# A nanobody against a helix-turn-helix regulator

How do you grip a small helical protein by a patch that is mostly hydrocarbon? Leucine, isoleucine and phenylalanine side chains offer no hydrogen bonds to steer by, while the polar groups around them are costly to pull out of water. That is the problem posed by our target, a helix-turn-helix transcriptional regulator from Spirochaetales.

Target sequence: METKMIGEAIRQLRLAQNMTQQDLMDRAHLTRSQIHYIEKNKRTPRKQTLENISAAFGMSLFELLSYVFQ

Starting nanobody: QVQLVESGGGLVQAGGSLRLSCAASGRTDSINIMGWFRQAPGKEREFVAAIVLIYDITYYADSVKGRFTISRDNAKNTVYLQMNSLKPEDTAVYYCAALKDYTSPYRAEAYDYWGQGTQVTVSS

Nothing here is measured: every structure and every effect on binding is a computational prediction. Residues are numbered sequentially along each chain, without an antibody numbering scheme. Each mutant is built on the best design so far, the current lead, and compared with it.

At the start, the nanobody's CDR2 loop lies against the target's Lys47, Leu61 and Phe62, and CDR3 reaches the N-terminal segment, Thr44, Leu50 and Leu65. All three CDRs meet at the target's Phe69.

## CDR2 and the helical face

What does Y55F do in CDR2?

Result: The edit is computed to be about neutral, so the current lead stays. Like the tyrosine, Phe55 rests on the target's Lys47 and Leu61, and it adds Leu50. CDR3 meanwhile loses some contacts, including a hydrogen bond to the target's Thr44. The hydroxyl seems dispensable in this pose.

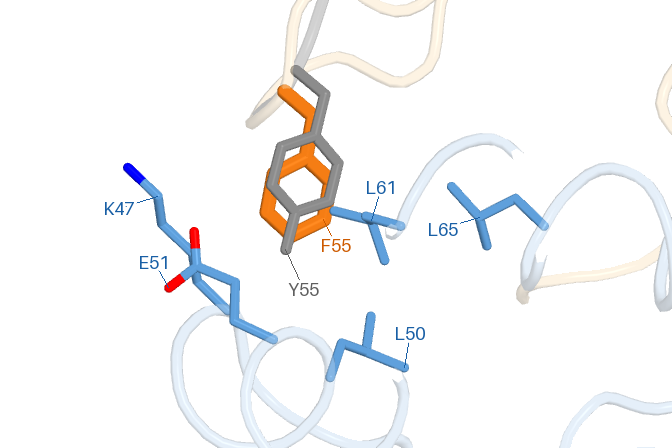
Y55F near the target's Lys47, Leu50 and Leu61, with the old side chain in gray, the new one in orange and target residues in blue. Throughout, dashed lines are the polar contacts of just the one model drawn; the text follows the consensus of the predictions, so the two can differ.

How does Y59I fare, further along CDR2?

Result: It is computed to be unfavorable. Tyr59 lies against the target's Phe69, whereas the mutant cannot be placed reliably. A shorter, branched side chain may be a poor substitute for a flat ring here.

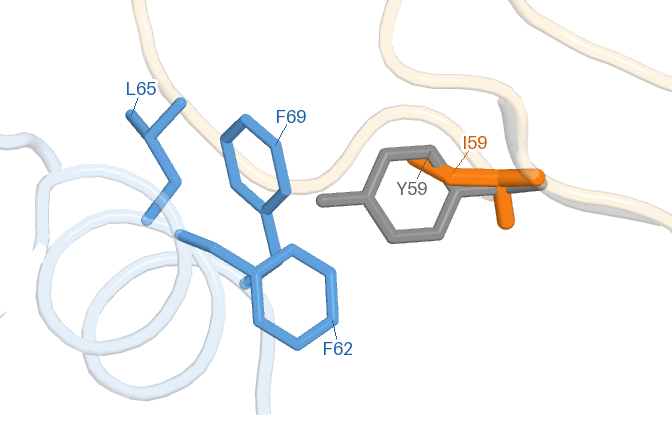
Y59I overlaid on the unedited binder's pose, beside the target's Phe62, Leu65 and Phe69.

## Around the target's Phe69 and N-terminus

What about I33S in CDR1?

Result: This edit is computed to be unfavorable. Ile33 also leans on the target's Phe69, and with serine the binding geometry becomes uncertain. A small polar residue probably gives that ring too little cover.

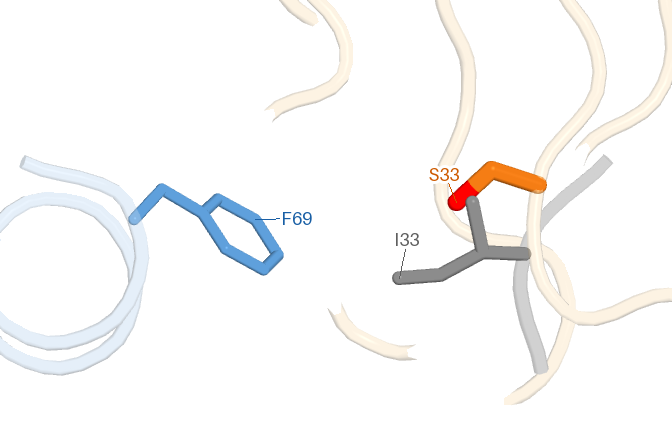
I33S next to the target's Phe69.

What happens when CDR3 takes D101P, S104V and R107L together?

Result: The combination is computed to be strongly unfavorable. In the current lead, Asp101 hydrogen-bonds to the target's Thr44 and Arg107 to its Thr3, while Ser104 only grazes the surface. The mutant has no dependable pose. Lost hydrogen bonds or a proline-constrained loop could be responsible, but the edits cannot be separated.

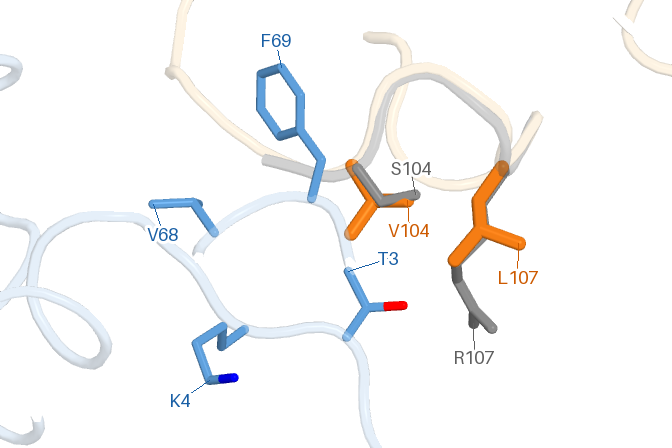
S104V and R107L overlaid on the unedited binder's pose, near the target's Thr3, Lys4 and Phe69.

## Where CDR2 and CDR3 meet Leu50 and Leu65

How does Y55Q change things in CDR2?

Result: Glutamine is computed to be favorable, and this mutant becomes the current lead. Gln55 keeps the tyrosine's contact with the target's Leu61 but lets go of Lys47, and the neighboring Ile54 now reaches Leu61 too. These small changes do not clearly explain the gain.

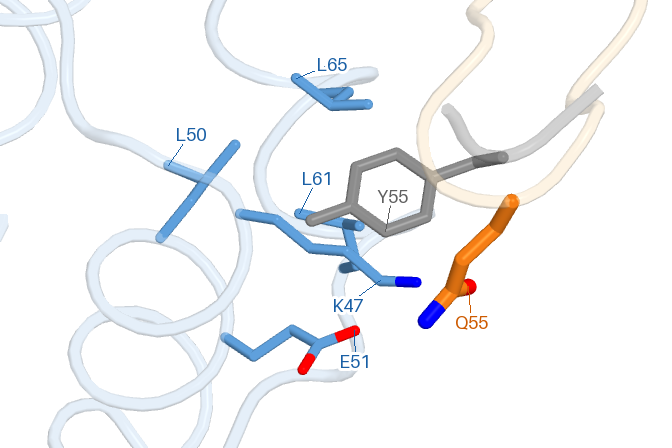
Y55Q beside the target's Lys47, Leu50 and Leu61.

What comes of I57F and Y59K in CDR2, with K100T in CDR3?

Result: Together they are computed to be unfavorable. Phe57 spreads from the target's Phe62 onto Leu65, Ser66 and Phe69, but Lys59 only brushes the Phe69 that tyrosine covered. Position 100 remains peripheral, and CDR3 loses its hydrogen bond to the target's Thr3. Removing the ring at 59 is a plausible cost, though it is not isolated here.

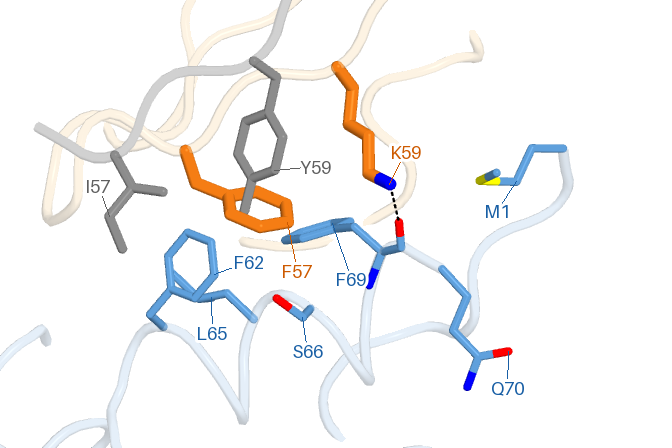
I57F and Y59K near the target's Phe62, Leu65, Ser66 and Phe69.

What is the effect of Y102L in CDR3?

Result: The swap is computed to be unfavorable. Tyr102 spans the target's Ile6, Thr44, Leu50 and Leu65. Leu102 keeps Ile6 and Thr44, with a backbone hydrogen bond to Ile6, but misses both leucines, and Asp101 loses its bond to Thr44. Leucine appears to lack the necessary reach.

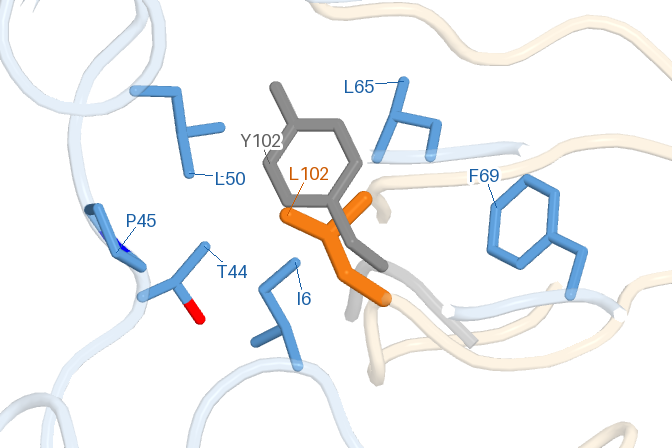
Y102L among the target's Ile6, Thr44, Leu50 and Leu65.

How do Q55Y and I57V in CDR2 fare alongside T103F in CDR3?

Result: The trio is computed to be favorable, and all three edits pass into the current lead. The nanobody shifts on the target. Where Gln55 touched Leu61, the restored Tyr55 nestles among the target's Ile6, Lys47, Leu50 and Leu65 and hydrogen-bonds to the backbone of Pro45. Val57 covers the target's Leu61 and Leu65 as well as Phe62.

Phe103 gives up threonine's hydrogen bond to the target's Lys4 backbone and makes little contact. Elsewhere, Tyr59 gains the target's Phe62 and Ser66, and Tyr102 gains Phe69. The new seating may explain the improvement, but no single edit can claim it.

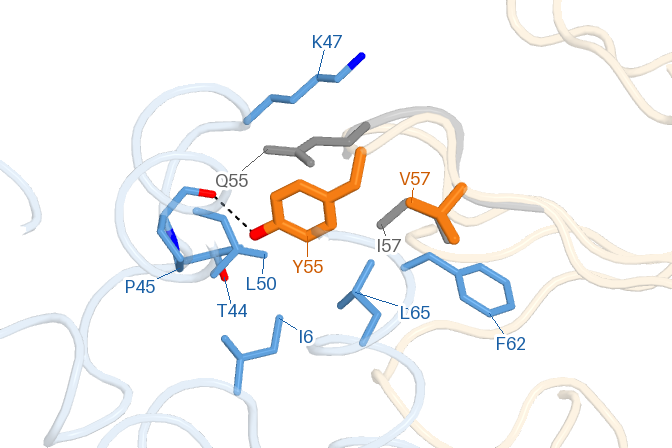
Q55Y and I57V near the target's Ile6, Pro45, Leu50, Phe62 and Leu65, with the unedited binder overlaid on the new pose.

## The edges of the patch, from Met1 to Ser66

What does R107T do in CDR3?

Result: It is computed to make little difference, and Arg107 stays. In the shifted pose neither arginine nor threonine holds a lasting contact with the target, so there is probably little to gain or lose.

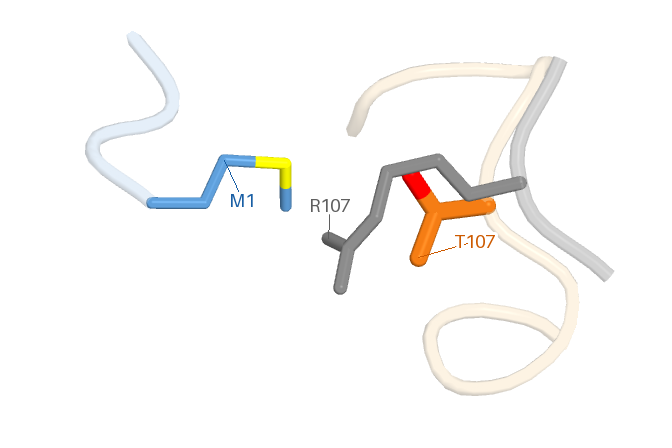
R107T with the target's Met1.

And Y59F in CDR2?

Result: Removing the hydroxyl is computed to be favorable, so Phe59 joins the current lead. Tyr59 lies on the target's Phe62 and Phe69 and hydrogen-bonds to Ser66. Phenylalanine forfeits that bonding, keeps both aromatic partners and adds Leu65. The ring may settle better without a polar tip to accommodate, and a hydrogen bond gains little when water can supply an equivalent one.

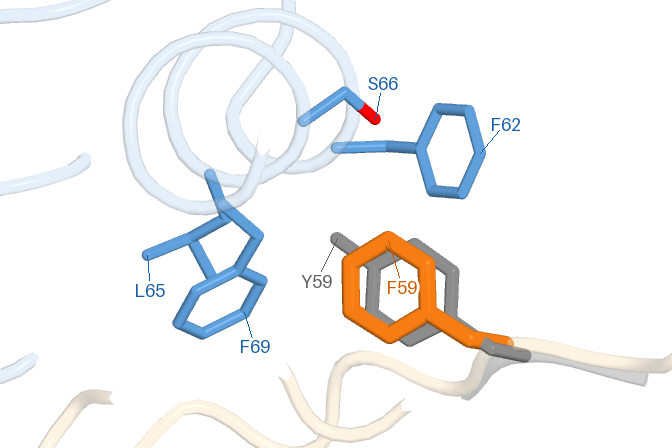
Y59F against the target's Phe62, Leu65, Ser66 and Phe69.

What follows from F59Y in CDR2 with F103T and P105L in CDR3?

Result: This set is computed to be unfavorable. Tyr59 hydrogen-bonds to the target's Phe62 and Ser66 backbone but loses Leu65. In the current lead Phe103 lies along the target's Met1, Glu2, Thr3 and Met5, which Thr103 abandons. Leu105 meets the target's Phe69 just as proline does. The loss fits the preceding comparison at 59, though the other edits may contribute.

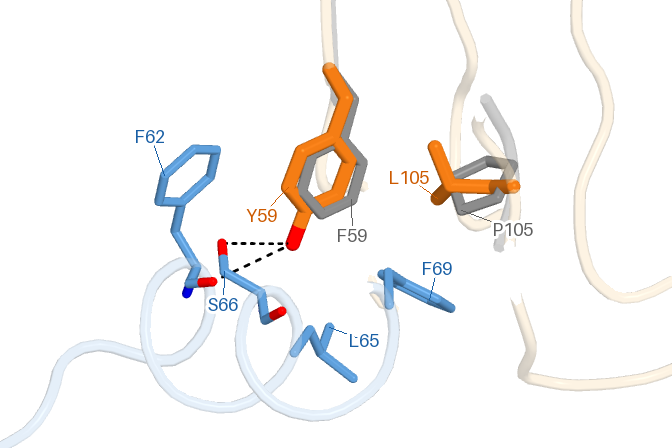
F59Y and P105L near the target's Phe62, Leu65, Ser66 and Phe69.

## The Ile6 and Leu50 hollow and its surroundings

How does Y55Q fare in CDR2 of the current lead?

Result: Here it is computed to be strongly unfavorable. Tyr55's packing among the target's Ile6, Lys47, Leu50 and Leu65 disappears, along with its bond to Pro45. Gln55 turns to the target's Glu51 and Leu61, hydrogen-bonding to the glutamate, and the pose shifts.

The same edit helps in the starting design, where tyrosine does not occupy this hollow. A residue's value evidently depends on how the rest of the binder seats it.

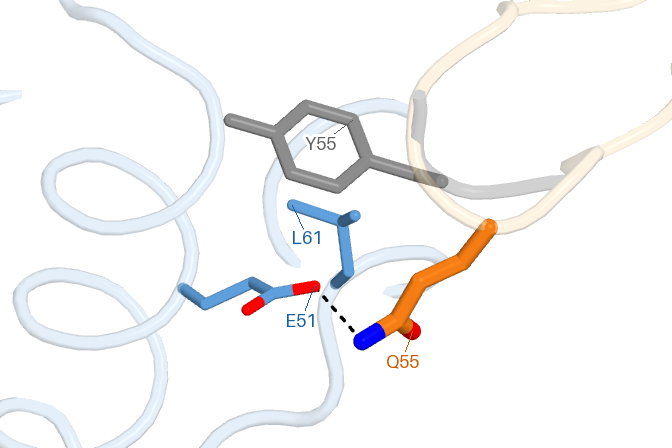
Y55Q beside the target's Glu51 and Leu61, with the unedited binder overlaid on the new pose.

What about F103S in CDR3?

Result: The change is computed to be roughly neutral, and Phe103 stays. Serine drops the ring's contacts with the target's Met1, Glu2, Thr3 and Met5, and Tyr102 slips off Phe69. Chain ends are often mobile, which may be why packing on this one is worth so little.

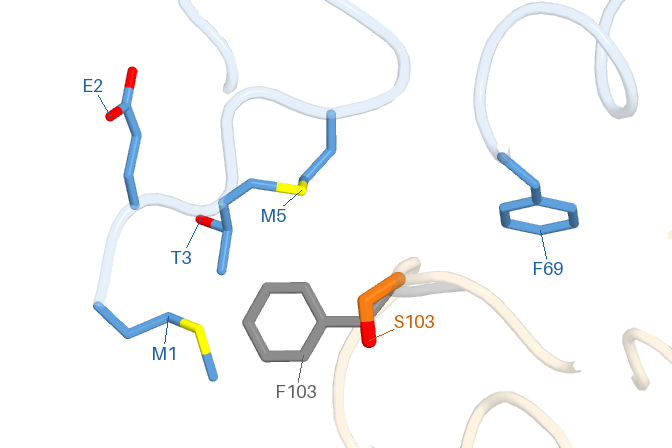
F103S near the target's Met1, Glu2, Thr3 and Met5.

What happens with Y55W in CDR2 plus Y102E and F103N in CDR3?

Result: The mutant is computed to be strongly unfavorable. Trp55 retains much of tyrosine's packing and the bond to the target's Pro45, but misses Ile6. Glu102 stays by the target's Ile6 while losing Thr44 and Phe69, and Asn103 hardly engages. A charge beside a hydrophobic surface is a likely cost, so this is no verdict on tryptophan alone.

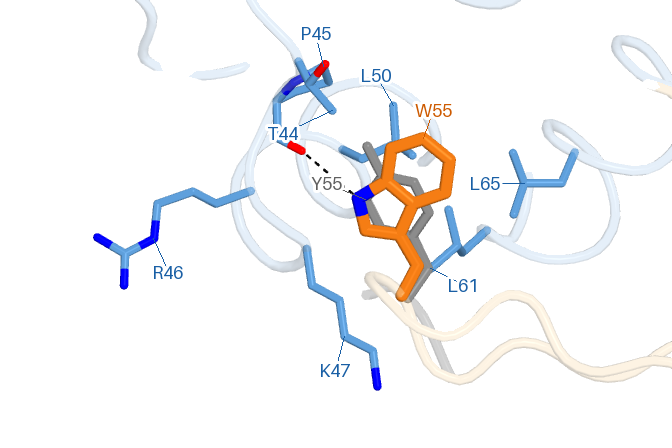
Y55W among the target's Thr44, Pro45, Lys47, Leu50 and Leu65.

How does Y55I do by itself in CDR2?

Result: Isoleucine is computed to be strongly unfavorable. With Tyr55 gone from the hollow, no trustworthy pose emerges. Hydrophobicity alone seems insufficient in this lead: isoleucine has neither the ring's length nor a hydroxyl for the target's Pro45 backbone.

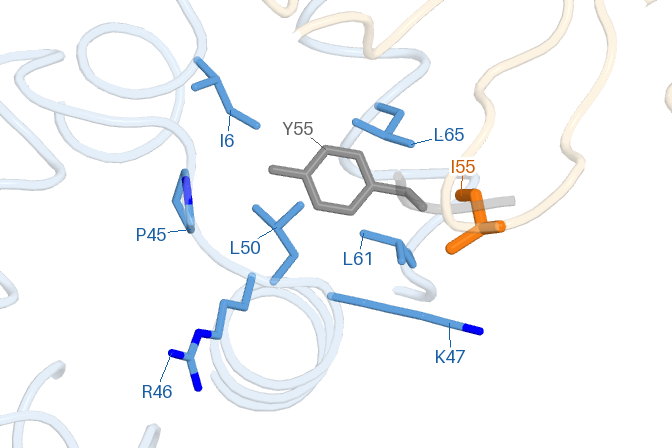
Y55I near the target's Ile6, Pro45, Lys47, Leu50 and Leu65.

## The Phe62 to Phe69 helix and the N-terminal rim

What do I33T in CDR1, F59L in CDR2 and S104V in CDR3 do together?

Result: They are computed to be strongly unfavorable. In the current lead, Ile33 and Phe59 both press on the target's Phe69, and Ser104 skims it. The mutant's placement is unresolved. Thinning the cover around that ring would fit the earlier results at 33 and 59, but S104V could share the blame.

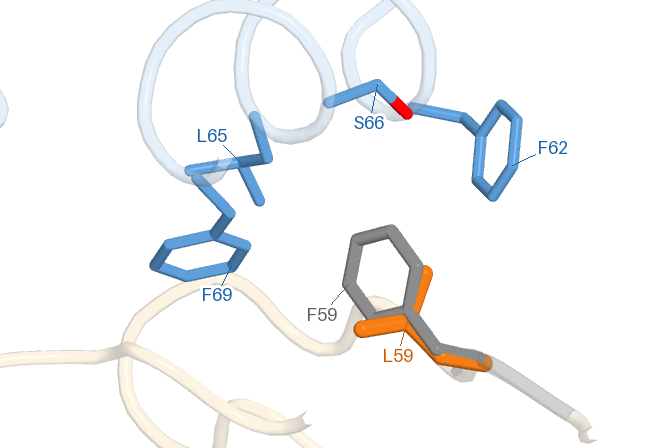
F59L overlaid on the unedited binder's pose, near the target's Phe62, Leu65 and Phe69.

How does Y55I in CDR2 fare with F103H and R107L in CDR3?

Result: This combination is computed to be strongly unfavorable. The pose shifts, and Ile55 lands on the target's Leu61, Phe62 and Leu65, away from Ile6 and Leu50. Val57 loses the target's Leu61 and Leu65, and Phe59 loses Phe62. His103 keeps the target's Thr3 and Met5, while Leu107 scarcely touches. Since Y55I is so costly alone, it is the likeliest cause.

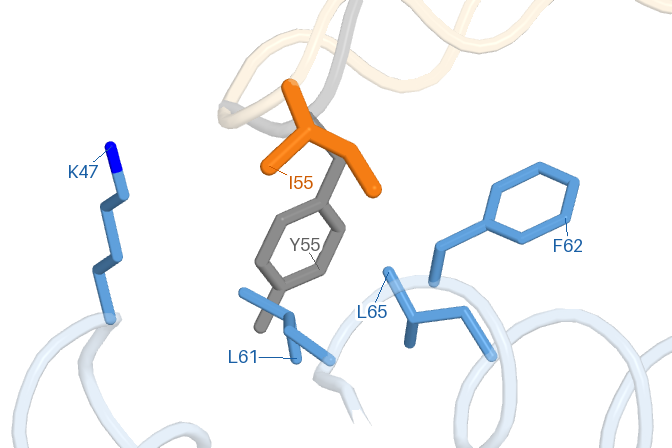
Y55I near the target's Leu61, Phe62 and Leu65, with the unedited binder overlaid on the new pose.

What does F103H do by itself in CDR3?

Result: Histidine is computed to be about neutral, so the current lead is unchanged. Of phenylalanine's partners on the target's N-terminus, His103 keeps only Thr3. As with serine, those contacts appear expendable.

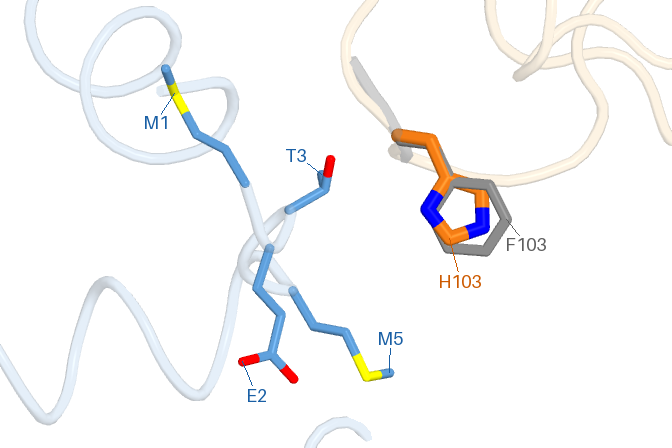
F103H beside the target's Met1, Glu2, Thr3 and Met5.

## The whole interface

The best design is the one reached with Y59F. It differs from the start by I57V, Y59F and T103F, with position 55 back at tyrosine. It is computed to be far more favorable than the starting nanobody, although its modelled interface is only moderately confident.

Final nanobody: QVQLVESGGGLVQAGGSLRLSCAASGRTDSINIMGWFRQAPGKEREFVAAIVLIYDVTFYADSVKGRFTISRDNAKNTVYLQMNSLKPEDTAVYYCAALKDYFSPYRAEAYDYWGQGTQVTVSS

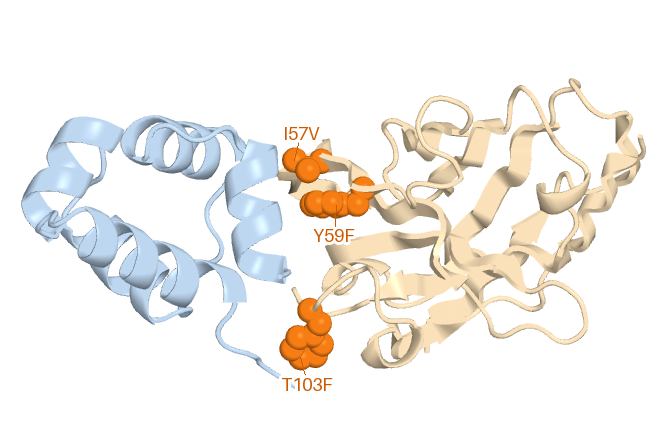
The final complex, with the target in pale blue, the nanobody in pale orange and side chains that differ from the start as orange spheres.

What does this target want from a binder? The predictions favor a well-fitted hydrophobic surface built around aromatic rings. In the final pose, tyrosine at binder position 55 fills the hollow lined by the target's Ile6, Lys47, Leu50 and Leu65 and bonds to the Pro45 backbone. Phenylalanine at 59 covers the target's Phe62, Leu65 and Phe69, and tyrosine at 102 bridges Ile6, Thr44 and Phe69.

Smaller nonpolar side chains fill in. The binder's Ile33, Val52 and Pro105 surround the target's Phe69, and Val57 sits on Leu61, Phe62 and Leu65, though valine's own contribution is never isolated. Binder positions 103 and 107 tolerate the polar replacements tried singly.

The predictions argue against trading the rings at 55, 59 or 102 for aliphatic side chains, putting glutamine at 55 once the hollow is filled, or making 33 small and polar. They also give little reason to chase hydrogen bonds to the target's Ser66 or extra packing on its N-terminal tip.